# Mutating a minibinder against a Chitinophaga HTH cro/C1-type domain-containing protein

Target, an HTH cro/C1-type domain-containing protein from Chitinophaga (possibly a single domain): MNTSEVVEIIRTTLELSKQEMSNLLGIPGKRYARYESGVLIPDDFFYERMETLYGINMQPPGIVFIQPEKLKPAVYEQLRRLLL

Starting minibinder: RRRRRRRRRGFRRALRAMLEAVERRRREGEEEERPLFLVIVFSPSGHVYYFIILDGETEEIIARSDDDSEEARRLLELLLRAFRAWRRRERRKQ

Here is the predicted structure of the unmutated complex.
């Protein structure tokens, strides 16, 4: 499974639109869409945004690290509402 | 559509386990400063193969996938090695 497919799973599990995800990551919407579709191969800029803003690390490919204390409070509360 | 729902189910289960661990710690120990890590490996098809919840200081496994097979043991070792390698890279940046 490649990185773009994992990113889509993360976004959809959080019930975020592509625009909402791009806004949270600080990535222009068109650029984010290219990462998620696989047209643009994930680079250091993309990985840094995922890690810095969500505490999500996706290296090596297919492995994801999440630190719940680094989640933005609104994201944490949304997860609680959806999952608990 | 069914395939997507099945993939999300595994990830949702892992995230729920993570939230439960966070909230259990708040109730029992109040060690809110100690980092927890959810570490997940996905299959090529997007299903969760295995996950663990780790204490970031001690590397103690707080929760994990229900699978006790030999494949699960190999996946556990993979995730621990990946976590340790990642932590070494992060420490070098500082």
């Amino acid at each position: 499974m490649n990185t773009s497919e994992v990113v889509e799973i993360i976004r959809t599990t959080l019930e975020l639109s592509k625009q909402e995800m791009s806004n949270l990551l600080g990535i222009p919407g068109k650029r984010y869409a290219r990462y998620e579709s696989g047209v643009l191969i994930p680079d250091d800029f993309f990985y840094e945004r995922m890690e810095t803003l969500y505490g999500i690390n996706m290296q090596p490919p297919g492995i994801v690290f999440i630190q719940p204390e680094k989640l933005k409070p609104a994201v944490y509360e949304q997860l609680r509402r959806l999952l608990l | 559509r069914r395939r997507r729902r099945r993939r999300r189910r595994g990830f949702r289960r892992a995230l729920r386990a993570m939230l439960e661990a966070v909230e259990r710690r708040r109730r029992e120990g109040e060690e809110e400063e100690r980092p927890l890590f959810l570490v997940i490996v996905f299959s090529p098809s997007g299903h969760v193969y295995y996950f663990i919840i780790l204490d970031g200081e001690t590397e103690e496994i707080i929760a994990r996938s229900d699978d006790d097979s030999e494949e699960a043991r190999r996946l556990l070792e993979l995730l621990l090695r990946a976590f340790r390698a990642w932590r070494r890279r992060e420490r070098r940046k500082q």

Nothing was measured experimentally; all structures and binding effects were computational predictions.

## Candidate 1: F11L and F83Y

In the binder's first helix, Phe11 lay against the target's Ile9, Ile10, Thr13 and Ile66. In its second helix, Phe83 met target Phe65. With F11L and F83Y, computed binding stayed about level, and the starting design was kept.

Tyr83 still met Phe65, while the smaller Leu11 no longer reached Ile66. A new salt bridge between binder Arg12 and target Glu15 may have offset that loss.

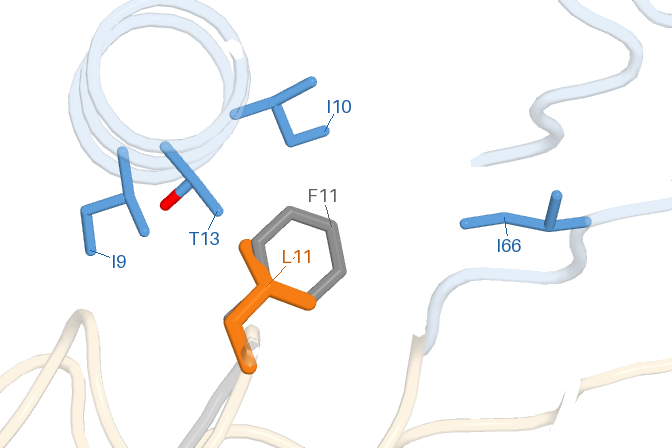
F11L, with the old side chain in gray, the new one in orange, and target Ile9, Ile10, Thr13 and Ile66 in blue. In every panel, a dashed line is a polar contact in that particular model; the text follows the consensus of the predictions, so the two can differ.

## Candidate 2: L15Y and E23Y

Two tyrosines entered the binder's first helix. One replaced Leu15, which touched target Leu83; the other replaced Glu23, which hydrogen-bonded to target Tyr76 and formed a salt bridge with Arg80. The pair was predicted to impair binding severely.

Tyr15 reached target Leu79, Arg80, Leu83, Leu84 and the backbone of Tyr76, but Tyr23 found no stable partner, and binder Val41 and Leu78 left target Ile63. The added bulk probably could not repay these losses.

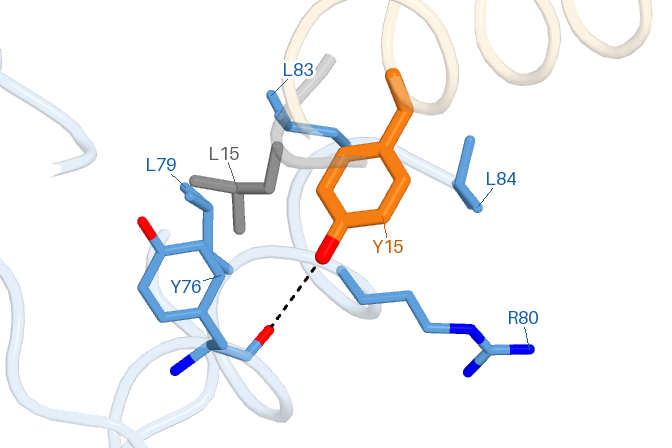
L15Y beside target Tyr76, Leu79, Arg80, Leu83 and Leu84.

## Candidate 3: L36Y and L78I

These mutations replaced binder Leu36, on the first strand against target Pro68, and Leu78, on the second helix against target Ile63. By the model, the candidate was far less likely to bind than the starting design.

It could not be placed reliably on the target. A bulky ring near Pro68 or a beta-branched residue in the helix might have been responsible.

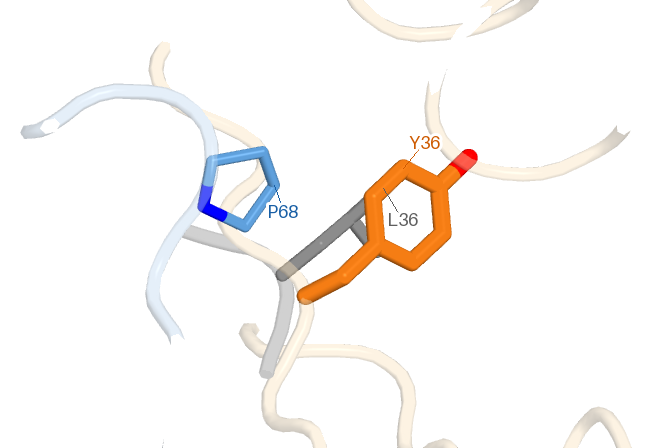
L36Y near target Pro68.

## Candidate 4: R12T and L36A

Both mutations shortened binder side chains: Arg12 in the first helix, which rested on target Leu83, and Leu36, next to target Pro68. Predicted binding hardly changed, so neither was carried forward.

Thr12 and Ala36 kept those partners, and the backbone of Ala36 hydrogen-bonded to target Glu69. In this setting, neither contact appeared to need a long side chain.

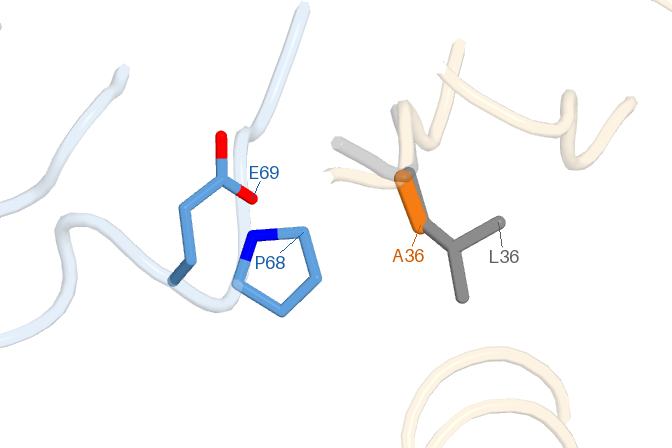
L36A with target Pro68 and Glu69.

## Candidate 5: L36R and F42T

On the binder's first strand, L36R put a charge next to target Pro68. F42T removed a ring that nestled among target Met1, Val6, Ile9 and Val64, at a position whose backbone bonded to Gly62. Computed binding went down sharply.

No dependable complex emerged. Threonine was probably too small and polar to cover that hydrophobic patch, although Arg36 may have contributed.

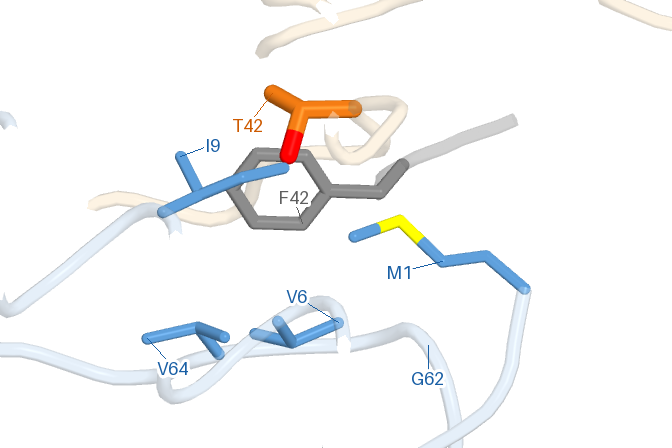
F42T among target Met1, Val6, Ile9, Gly62 and Val64.

## Candidate 6: R16N and E23Y

This pair altered two polar links from the binder's first helix: Arg16 to the backbone of target Leu83, and Glu23 to target Tyr76 and Arg80. The model rated the candidate much less likely to bind.

Its position on the target was uncertain. Asparagine has less reach than arginine, and tyrosine cannot replace a salt bridge. Both candidates containing E23Y fared badly, which suggested that the glutamate mattered, though it was never changed alone.

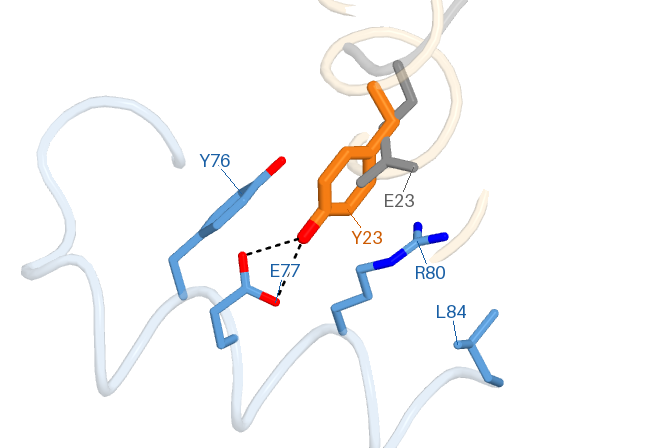
E23Y near target Tyr76, Glu77, Arg80 and Leu84.

## Candidate 7: L36K and S45V

Lysine replaced binder Leu36 beside target Pro68, and valine replaced Ser45, a loop residue with no lasting target contact. Together they were predicted to impair binding greatly.

There was no trustworthy structure to explain why. As with L36R, a positive charge may have suited the nonpolar proline ring poorly, but a disturbed loop was also possible.

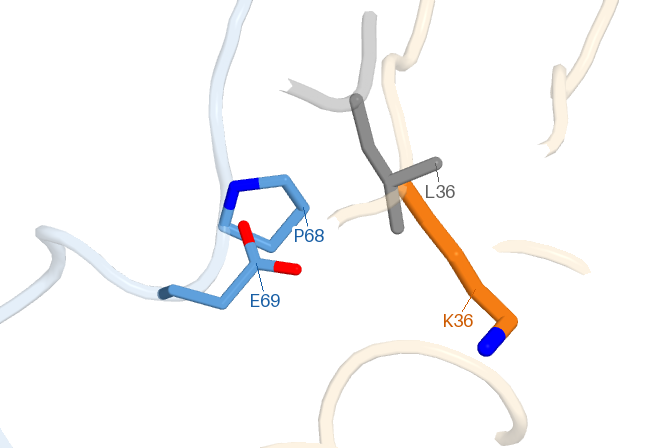
L36K beside target Pro68 and Glu69.

## Candidate 8: E20K and P44V

E20K reversed the charge of a first-helix residue lying against target Leu84. P44V changed a binder loop residue that only grazed target Met1 and Glu5. The candidate was about as likely to bind, by the model, and the starting design remained the best design so far.

Both new residues made the same contacts as the old ones. Position 20 probably met Leu84 through side-chain carbons, which glutamate and lysine both supply.

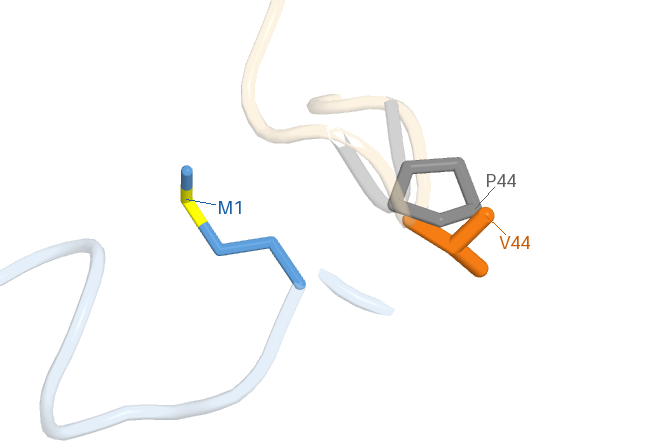
P44V near target Met1.

## Candidate 9: R7L and I40R

Leucine replaced binder Arg7, which touched target Ile9 from the first helix. Arginine replaced Ile40, whose backbone paired the first strand with target Val64. Computed binding went up, making this the best design so far, and both mutations were carried forward.

Leu7 covered target Met1 as well as Ile9. Binder Arg12 gained a salt bridge to target Glu15, and binder Trp86 a hydrogen bond to target Asn57. Arg40, however, lost the backbone bond and merely brushed Gly62 and Ile63. Leucine's fit to a nonpolar surface may have outweighed a cost on the strand.

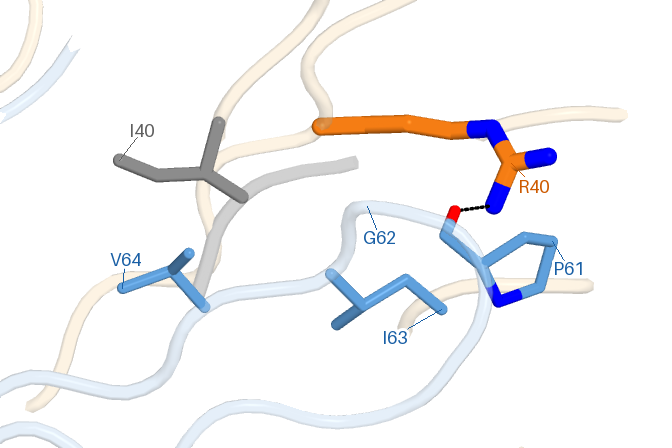
I40R alongside target Pro61, Gly62, Ile63 and Val64.

## Candidate 10: R12L and A82R

In the updated binder, Arg12 touched target Thr13 and Leu83 and paired with Glu15, while Ala82 in the second helix skimmed target Ile63 and Phe65. R12L with A82R was predicted to impair binding heavily.

The model found no convincing arrangement. Leucine could not keep the salt bridge, and arginine may have been too large and charged for the hydrophobic surface facing position 82.

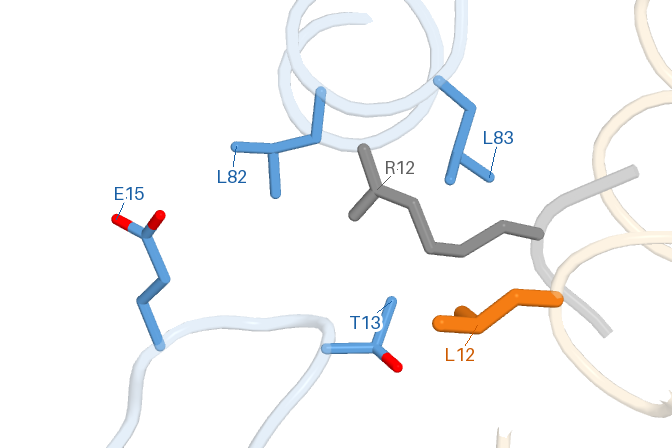
R12L with target Thr13, Glu15, Leu82 and Leu83.

## Candidate 11: L7T and L36A

Two binder leucines were shortened: Leu7, against target Met1 and Ile9, and Leu36, now only lightly touching target Ile66 and Gln67. Computed binding fell far below that of the best design so far.

No reliable contacts could be read. Because L36A had been tolerated in candidate 4, the loss of nonpolar surface at position 7 seemed the likelier cause, although that earlier sequence differed elsewhere too.

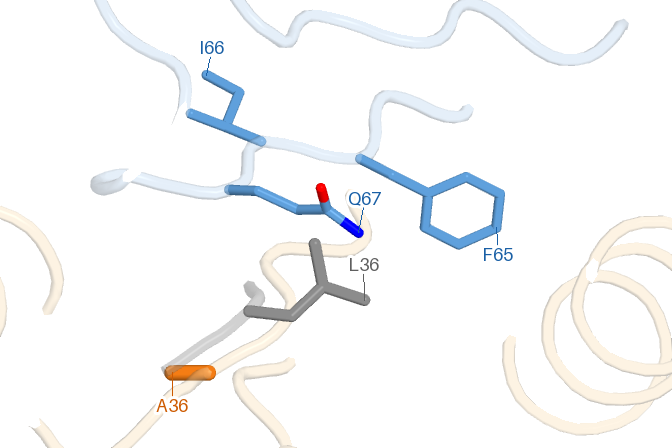
L36A near target Phe65, Ile66 and Gln67.

## Candidate 12: P35K and F83N

P35K changed a binder loop proline in faint contact with target Gln67, and F83N removed the ring resting on target Phe65. By the model, binding became far less likely.

The complex was poorly defined. Unlike the tyrosine tolerated in candidate 1, asparagine offered Phe65 no aromatic surface, a plausible cause. Losing proline might also have loosened the loop.

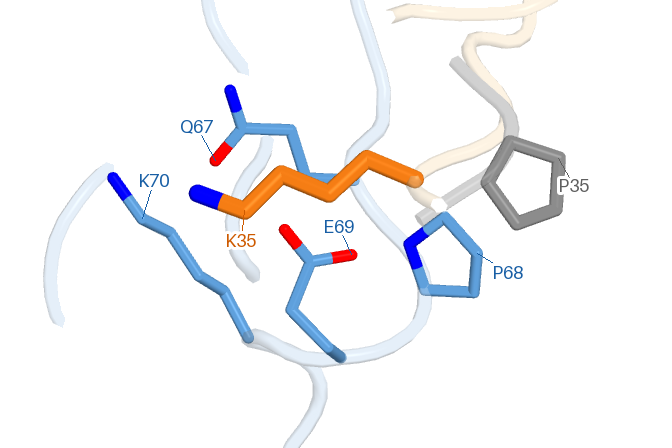
P35K with target Gln67, Pro68, Glu69 and Lys70.

## Candidate 13: V22T and F83Y

Each mutation introduced a hydroxyl into the binder: at Val22, which met target Pro68 and Tyr76 from the first helix, and at Phe83, against target Phe65. A large drop in computed binding followed.

The binder had no dependable placement. Since F83Y had been tolerated alongside F11L, suspicion fell mainly on Thr22, which resembled valine in shape but brought polarity to a nonpolar contact.

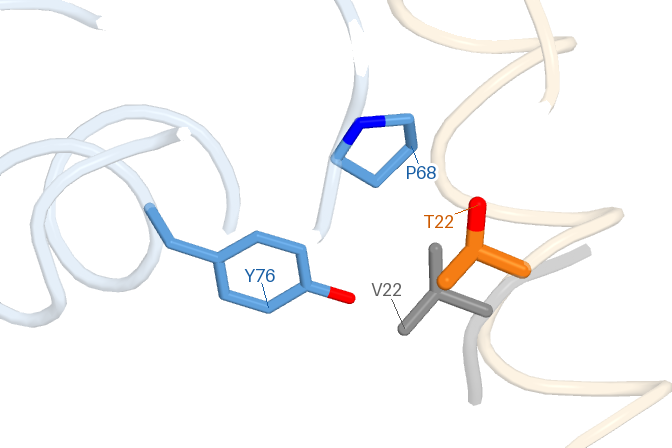
V22T beside target Pro68 and Tyr76.

## Candidate 14: R40I and A82D

R40I restored the binder's original isoleucine where arginine had brushed target Gly62 and Ile63. A82D added a charge where alanine had skimmed target Ile63 and Phe65. Predicted binding was essentially unchanged, and candidate 9 stayed the best design so far.

Ile40 regained its backbone bond to target Val64, Asp82 touched Ile63, and binder Arg8 reached target Ile9. Meanwhile, binder Arg12 and Arg89 lost their links to target Glu15 and Gln59, respectively. Gains and losses may have cancelled.

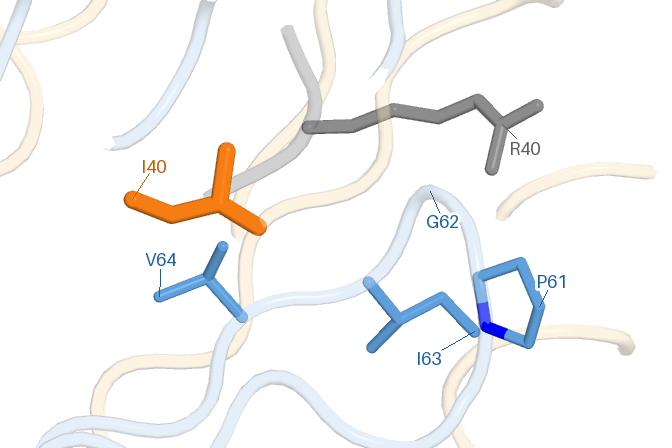
R40I alongside target Pro61, Gly62, Ile63 and Val64.

## Candidate 15: R34N and A82D

Binder Ala82, at the fringe of target Ile63 and Phe65, again became aspartate. This time Arg40 stayed, and R34N changed a loop residue without a steady target partner. Computed binding went down steeply.

Neither new residue held a target contact. Binder Arg8, Phe37 and Trp86 gained packing, but Phe11 left target Ile66, and the polar links to target Glu15 and Asn57 disappeared. Aspartate may have carried a cost that restoring Ile40 had masked in candidate 14, though R34N could not be excluded.

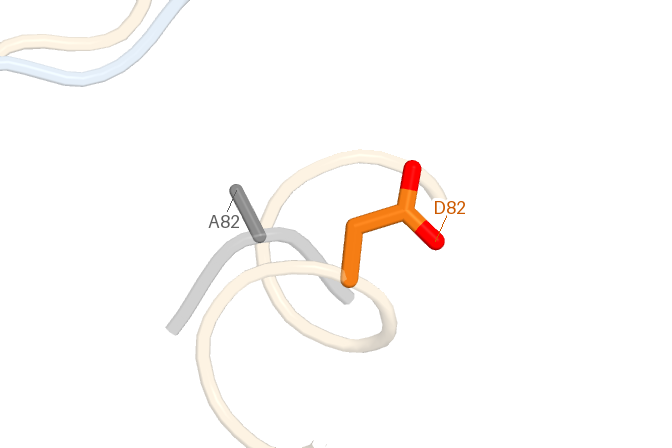
A82D in close-up, with no target residue drawn.

## Candidate 16: L19F and L36W

Aromatic residues replaced binder Leu19, in the first helix among target Tyr76, Leu79, Leu83 and Leu84, and Leu36, at the edge of target Ile66 and Gln67. The mutations were predicted to impair binding strongly.

Phe19 kept its neighbours and added target Arg80, while Trp36 lay against Gln67. These contacts did not explain the decline, although the larger rings may have strained the fit.

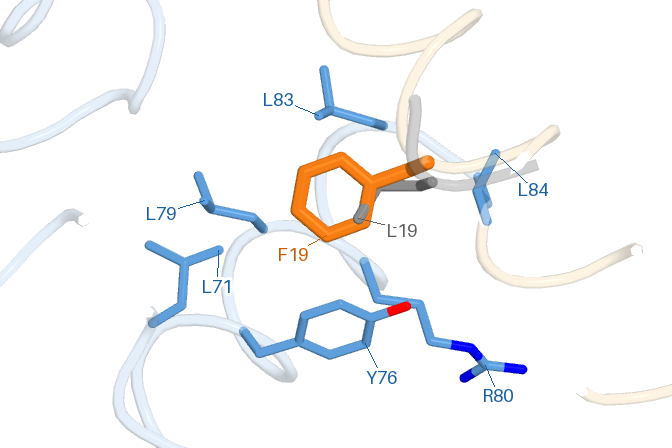
L19F among target Leu71, Tyr76, Leu79, Arg80, Leu83 and Leu84.

## Candidate 17: R40I and F51Q

Binder Arg40, in slight contact with target Gly62 and Ile63, returned to isoleucine. Phe51, on the second strand with no stable target contact, became glutamine. By the model, this candidate was far more likely to bind than candidate 9, and both mutations were kept.

Ile40 again paired with the backbone of target Val64. Binder Arg8 and Glu23 gained packing against target Ile9 and Arg80, respectively, while the salt bridge to Glu15 was lost. Restored strand pairing probably helped, but it had brought no net gain alongside A82D. Gln51 had no steady target contact, so any contribution from it was presumably indirect.

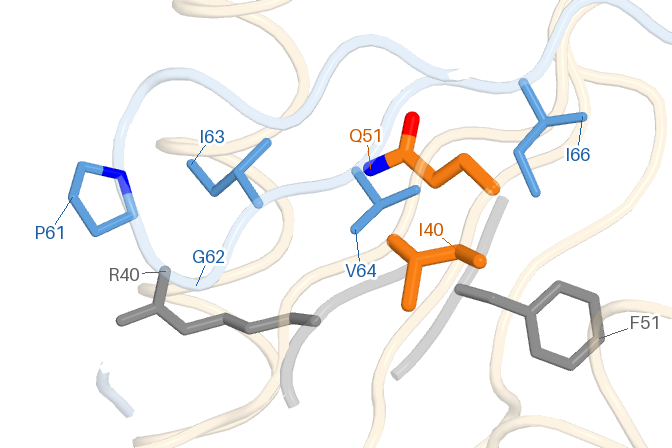
R40I and F51Q with target Pro61, Gly62, Ile63, Val64 and Ile66.

## The final design and what this target wants

Candidate 17 was the best design overall: RRRRRRLRRGFRRALRAMLEAVERRRREGEEEERPLFLVIVFSPSGHVYYQIILDGETEEIIARSDDDSEEARRLLELLLRAFRAWRRRERRKQ

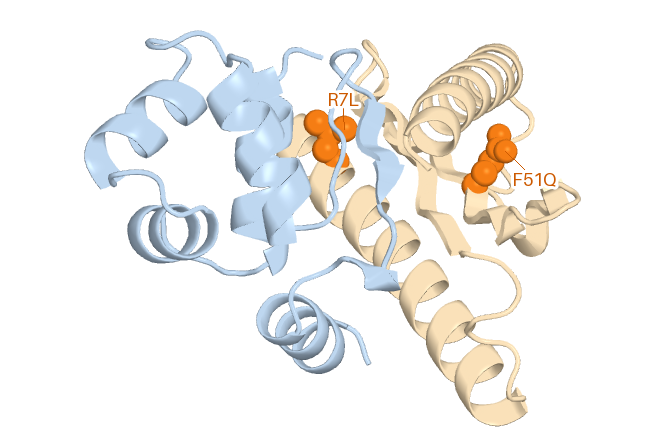
The whole final complex, with the target in pale blue, the binder in pale orange, and side chains that differ from the start as orange spheres.

With position 40 restored, only R7L and F51Q separated this design from the start, yet its computed binding was far better. Neither mutation was tested alone.

The predictions favored a first helix with a nonpolar face: Leu7 and Phe11 around target Ile9, Met18 and Val22 at target Pro68, and Leu15 and Leu19 around target Leu83. Polar links flanked that face, with Arg16 reaching the Leu83 backbone and an acidic Glu23 meeting target Tyr76 and Arg80.

They also favored a first strand whose Leu38, Ile40 and Phe42 paired with the backbones of target Ile66, Val64 and Gly62, with a large hydrophobic side chain at position 42. On the second helix, Leu79 covered target Ile63, and aromatic residues at 83 and 86 covered target Phe65.

The changes to avoid were less certain, because mutations came in pairs. The predictions leaned against small polar residues at binder positions 7, 22, 42 and 83, aromatic rings at 15, 19 and 23, and bulky or positive residues at 36. Charge at 82 was at best neutral in the combinations tried. Overall, they favored snug nonpolar contacts and intact strand pairing over added bulk.